The target is a SPOR domain-containing protein from a Peptococcaceae bacterium.

Target sequence: MADWINGPCFYVSCVDGDKFVLLAGPFRTHQEALDLVDKAAKLACKLDRKAAFYSFGTVKMADGHKQGILNKYLGV

Starting nanobody, numbered sequentially along the chain: QVQLQESGGGLVQAGGSLRLSCVASGRTARMLTVVWFRQAPGKERKFVAAIKDSLTDYAESVKGRFTISRDNAKNTVHLQMNSLKPEDTAVYYCHSVLEDDRRHYWGKGTQVTVSS

Co-folded model of the target and the binder:
Amino acid sequence: MADWINGPCFYVSCVDGDKFVLLAGPFRTHQEALDLVDKAAKLACKLDRKAAFYSFGTVKMADGHKQGILNKYLGV
Amino acid sequence: QVQLQESGGGLVQAGGSLRLSCVASGRTARMLTVVWFRQAPGKERKFVAAIKDSLTDYAESVKGRFTISRDNAKNTVHLQMNSLKPEDTAVYYCHSVLEDDRRHYWGKGTQVTVSS
Repeated sequence: MADWINGPCFYVSCVDGDKFVLLAGPFRTHQEALDLVDKAAKLACKLDRKAAFYSFGTVKMADGHKQGILNKYLGV
Repeated sequence: QVQLQESGGGLVQAGGSLRLSCVASGRTARMLTVVWFRQAPGKERKFVAAIKDSLTDYAESVKGRFTISRDNAKNTVHLQMNSLKPEDTAVYYCHSVLEDDRRHYWGKGTQVTVSS
């Protein structure tokens, strides 16, 4: 498991009201994050009923030193 | 380069109405979940309303007065604001994720001012 990425990377993310949350990542490519958006969204909805109205997507970050909060559940 | 564009803000008397619009300027990609937020001076940004497909959700403070709707043909989301009160005064922002790249986009906001 690559725990860190030094440099630009991608995450699956959501906006929960005024909060921006990293759900999965880091990934080296945008496509890797894209492939997991729907799976991460479904998992988030199982864990939090209000997540149905969260806005799920991807984000490019300057580095990948943080782990997505759902990584363990997604097997990443 | 790509931004969501809000329009329809302005100055209105208490009890009046305004209709806000949100579009993804320069893109034809569908906006997925669209959320309106508002921020009054010196306060934190607060949720107002959301639409995902045909499902809608509202903050308690605006239920019965505000209606969010979607015009799929124009790829536009509207916020109809009726029975406006001075406490509705804020900058209103829209946020969405575009279907083609699944990235988050925000607008620059539109000012709504409700005078008593």

All structures and binding effects described here are computed predictions, not laboratory measurements.

## Mutant 1: E99D

The E99D substitution is predicted to be neutral for affinity. This CDR3 position makes no stable target contact with either acid, so the starting nanobody remains the parent, the design on which the next mutant is built.

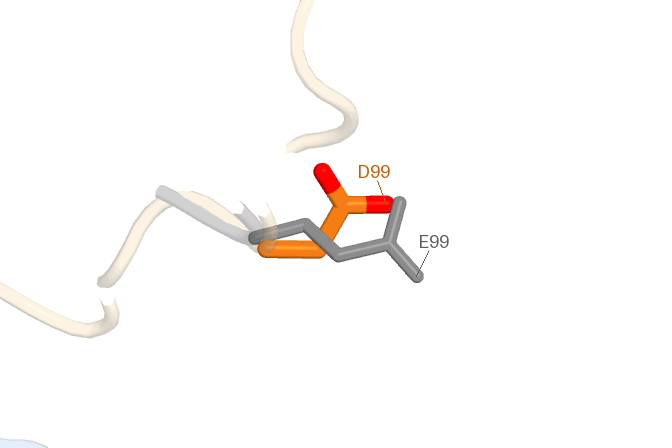
E99D has no target residue near enough to draw; close-ups show the old side chain in gray, the new in orange and target residues in blue. These views use one predicted model apiece and draw its polar contacts as dashes; the text goes by what most predictions agree on, which may be fewer bonds.

## Mutant 2: R102H

For R102H, the computed call is far worse. In the parent, R102 of CDR3 lies against target L34 and V37, forms a salt bridge with target D38, and hydrogen-bonds through its backbone to target T58. The mutant cannot be placed reliably on the target. Histidine, shorter and mostly uncharged, probably cannot both cover the hydrophobic pair and reach the acid.

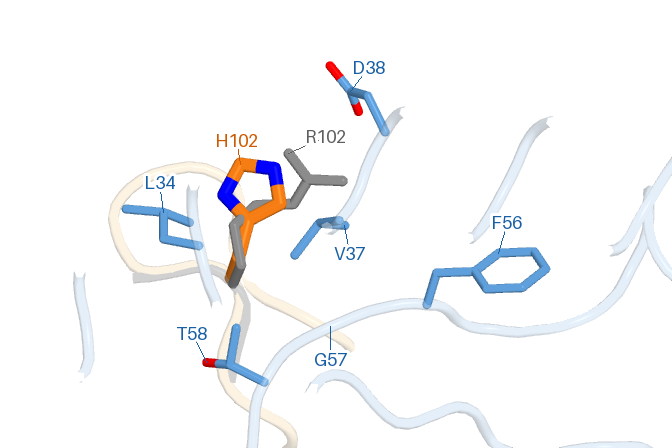
R102H is shown with target L34, V37, D38 and T58.

## Mutant 3: H104R

The H104R variant is predicted to bind more tightly than the parent. In CDR3, H104 hydrogen-bonds to target S13 and touches target S13, C14, V15, F20 and G57. Arginine gives up some of that packing but hydrogen-bonds to both side chain and backbone of target S13 and S55. Its broad guanidinium group seems well suited to bridging these serines. In the binder framework, F47 takes over from F37 against target G17 and bonds to target D18, while binder E44 no longer sits near that like charge. H104R is carried forward.

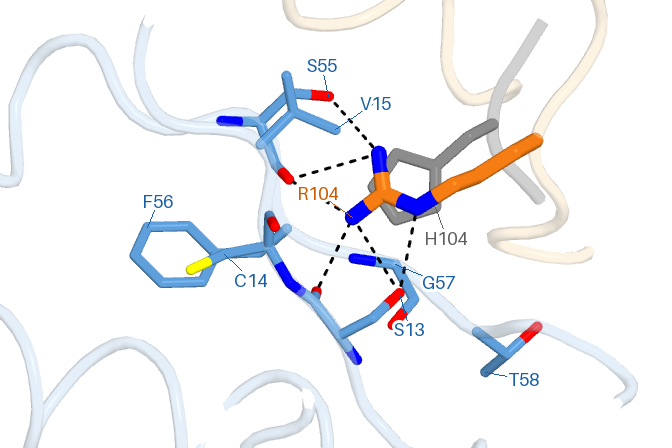
H104R is shown with target S13, C14, V15 and S55.

## Mutant 4: T33Y

The T33Y substitution greatly reduces predicted affinity. T33 in CDR1 rests against target S55. Tyrosine keeps that contact and adds target Y54, but binder H95 loses target V15 and binder W106 loses target F20. The large ring may push neighbouring surfaces apart, so a local gain can hide a wider loss.

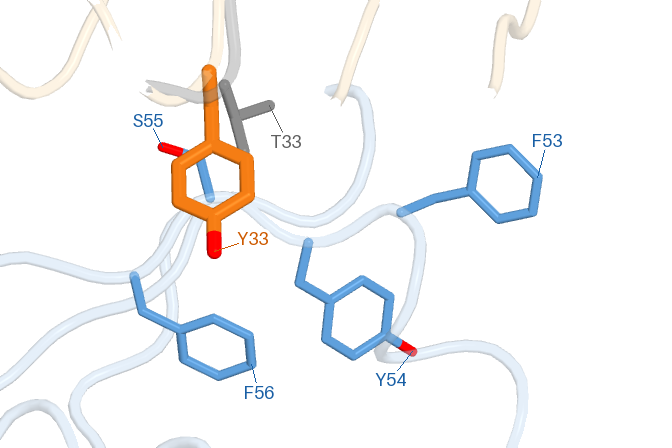
T33Y is shown with target F53, Y54, S55 and F56.

## Mutant 5: K52R+R102Y+R104H

The prediction for K52R+R102Y+R104H is worse binding. In CDR2, arginine keeps the hydrogen bond that K52 makes to the backbone of target A52, but loses the bond to target Y54 and the packing against target A52 and F53. Binder Y102 preserves the hydrophobic and backbone contacts without the salt bridge, and H104 gives up the bonds to target S55. Each replacement loses something, so none can be blamed alone.

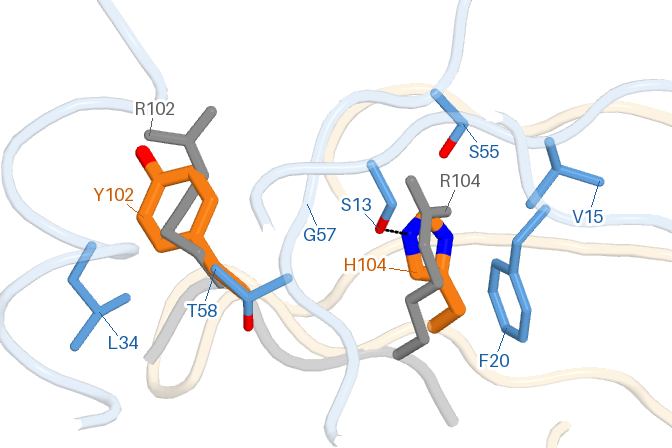
R104H and R102Y are shown with target S13, V15, L34, S55 and T58.

## Mutant 6: T33N+L55R+R103Y

The T33N+L55R+R103Y variant is expected to bind less tightly than the parent. Binder N33 still meets target S55, and R55 in CDR2 still meets target F53. In CDR3, tyrosine keeps R103's packing against target H30 and adds target F10 and K60, but loses the hydrogen bond to H30. That loss may contribute, although the replacements cannot be separated.

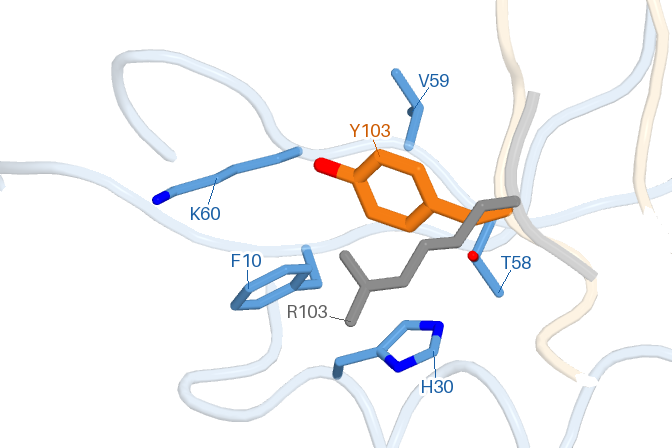
R103Y is shown with target F10, H30 and K60.

## Mutant 7: R104W

The R104W substitution sharply lowers predicted affinity, and no dependable binding geometry emerges. Tryptophan is bulky, rigid and poorer in hydrogen-bond donors, so it probably cannot reproduce arginine's network with target S13 and S55.

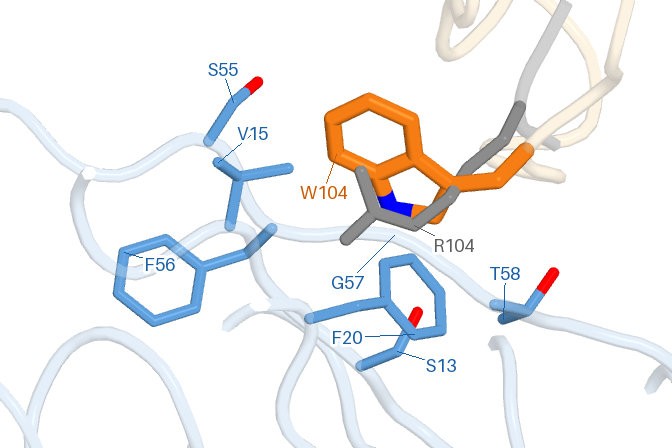
R104W is shown with target S13, V15, F20 and S55.

## Mutant 8: D101E

For D101E, the computed call is no real difference. This CDR3 residue hydrogen-bonds to target H30 through its own backbone, and glutamate does the same. With that bond and the charge preserved, the extra length appears tolerated. The parent keeps D101.

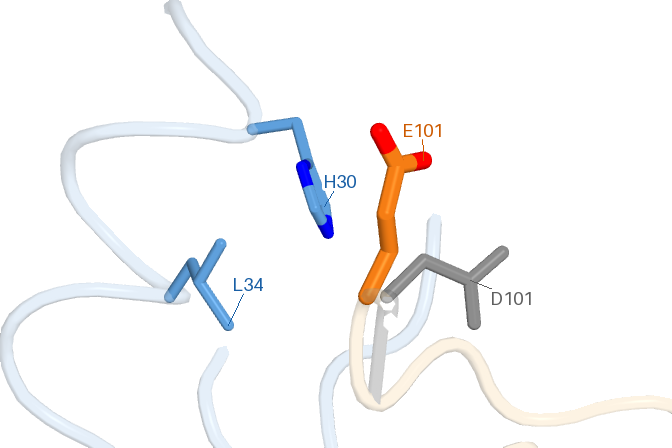
D101E is shown with target H30 and L34.

## Mutant 9: A29S+I51V+E99D

The A29S+I51V+E99D variant is predicted to bind more strongly than the parent. These positions, in CDR1, CDR2 and CDR3 respectively, have no persistent target contact before or after, and binder K52 even loses its packing against target A52. The contacts do not explain the gain. E99D alone is neutral in an earlier parent, but nothing isolates the cause here. All three replacements are carried forward.

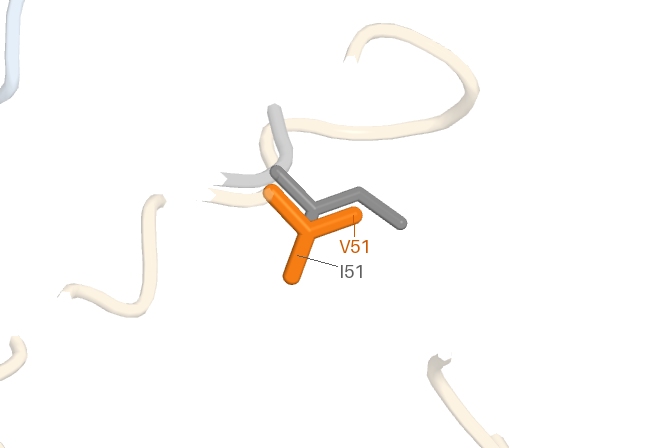
I51V is shown with no target residue close enough to draw.

## Mutant 10: T33Y+R102Y+R103E

Together, T33Y+R102Y+R103E greatly reduce predicted affinity, leaving the complex too uncertain for its contacts to be read. T33Y is already very costly alone. In addition, binder Y102 cannot form a salt bridge with target D38, and R103E reverses the charge beside target H30. Any of these could contribute.

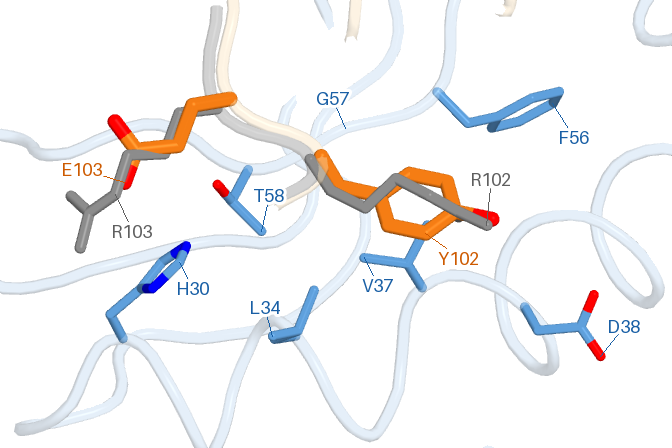
R102Y and R103E are shown with target H30, L34, V37 and D38.

## Mutant 11: T28S+L55G+R104H

T28S+L55G+R104H is computed to make little difference. Position 28 in CDR1 has no lasting target contact either way. Glycine removes most of L55's contact with target F53, while binder A50 and K52 come to rest against that ring. H104 loses the bonds to target S55 but regains packing against target V15, F20 and G57. Gains and losses may cancel, so a neutral combination does not show that each part is harmless. The parent is unchanged.

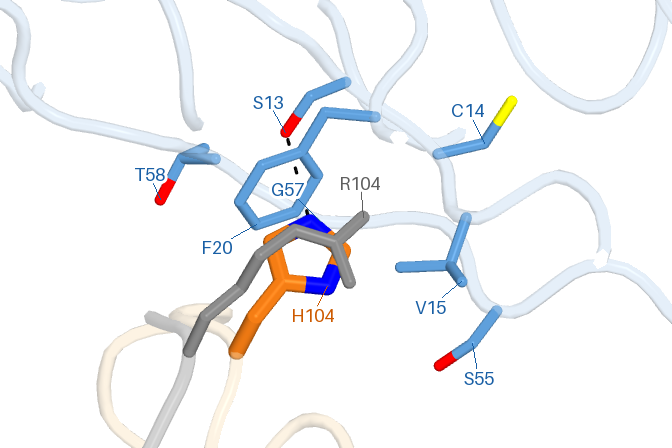
R104H is shown with target S13, V15, F20, S55 and G57.

## Mutant 12: K52F+D101T+R103Y

The K52F+D101T+R103Y variant is expected to bind far more weakly than the parent, and its placement on the target is unresolved. Phenylalanine cannot donate lysine's hydrogen bonds to the backbone of target A52 and Y54, and the other replacements remove charges from CDR3 near target H30. These are plausible causes, but their shares are unknown.

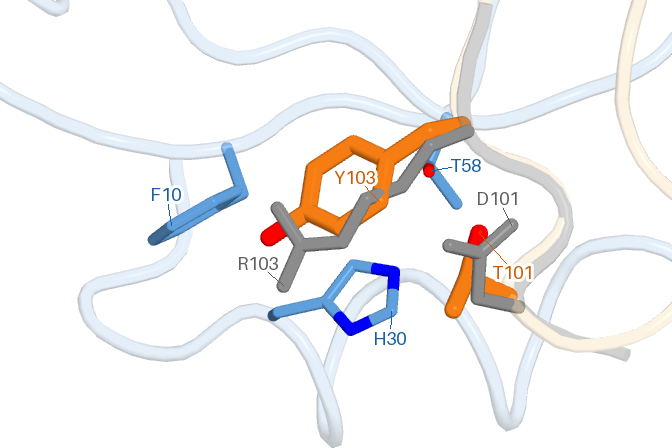
R103Y and D101T are shown with target F10, H30 and T58.

## Mutant 13: V35L

The V35L substitution enhances predicted affinity. V35 in CDR1 makes no stable target contact, whereas the longer leucine just grazes target V15, G17 and S55. Binder K52 also regains contact with target F53. Leucine may fill a small gap, though such light contacts make this a tentative explanation. V35L joins the parent.

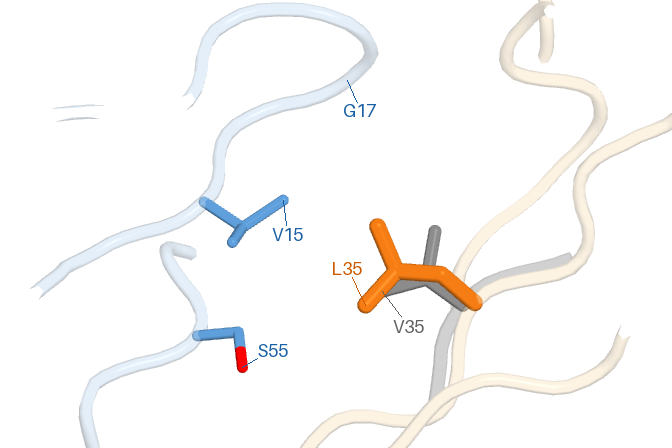
V35L is shown with target V15, G17 and S55.

## Mutant 14: R103T

For R103T, the computed call is worse. Threonine still hydrogen-bonds to target H30 but no longer lies against it. Tyrosine in mutant 6 does the reverse, and although that mutant has other changes, the pair suggests that arginine is useful because it does both.

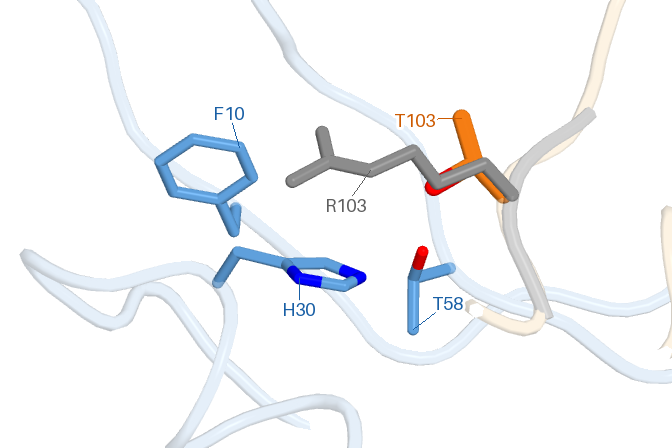
R103T is shown with target F10, H30 and T58.

## Mutant 15: R104H

The R104H variant is predicted to bind less tightly than the parent. Histidine keeps a hydrogen bond to target S13 and adds packing against target C14, F20 and G57, but loses the bonds to target S55 and the S13 backbone. Binder K52 also loses target F53 and Y54. Made alone, this reversal supports the inference from mutant 3 that the polar network is worth more here than extra packing.

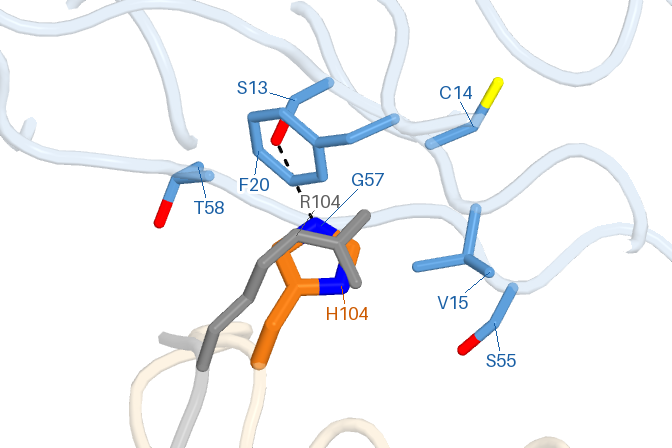
R104H is shown with target S13, C14, F20, S55 and G57.

## Mutant 16: D101N

The D101N substitution reduces predicted affinity. Asparagine keeps the backbone hydrogen bond to target H30, so the contacts do not account for the drop. Since glutamate is tolerated, the negative charge may matter, perhaps by steadying the arginine-rich loop. D101 stays.

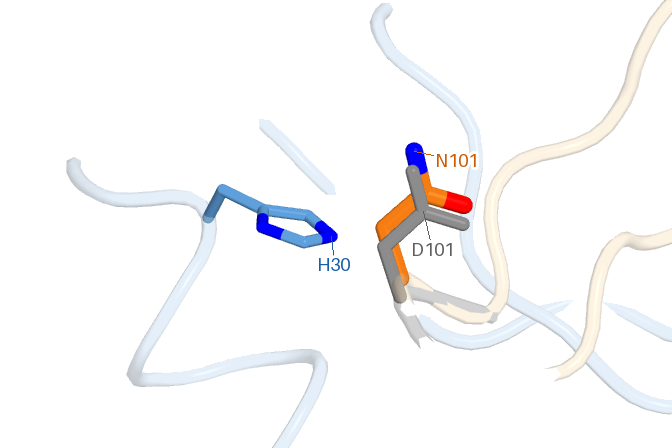
D101N is shown with target H30.

## The resulting design

The best design overall is mutant 13, which carries A29S+V35L+I51V+E99D+H104R and is predicted to bind far better than the starting nanobody.

Its sequence: QVQLQESGGGLVQAGGSLRLSCVASGRTSRMLTVLWFRQAPGKERKFVAAVKDSLTDYAESVKGRFTISRDNAKNTVHLQMNSLKPEDTAVYYCHSVLDDDRRRYWGKGTQVTVSS

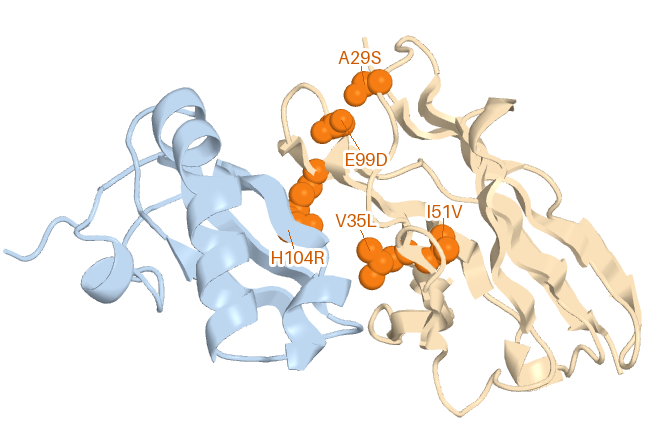
The whole final complex shows the target in pale blue, the binder in pale orange and side chains that differ from the start as orange spheres.

The predictions favor an interface carried by arginines in CDR3. Binder R102 spans target L34 and V37 to reach D38, while its backbone pairs with target T58. Binder R103 both touches and hydrogen-bonds to target H30, and binder R104 bridges target S13 and S55. Beside them, position 101 does best with an acid of either length.

Elsewhere on the binder, the predictions favor a small threonine at 33 and leucine over valine at 35. Lysine at 52 appears worth keeping for its bonds to the backbone of target A52 and Y54, although it is only ever changed in combination. Likewise, A29S+I51V+E99D is supported only as a set. They disfavor a bulky ring at 33, aromatic replacements for the CDR3 arginines, a short side chain at 103 and loss of the charge at 101.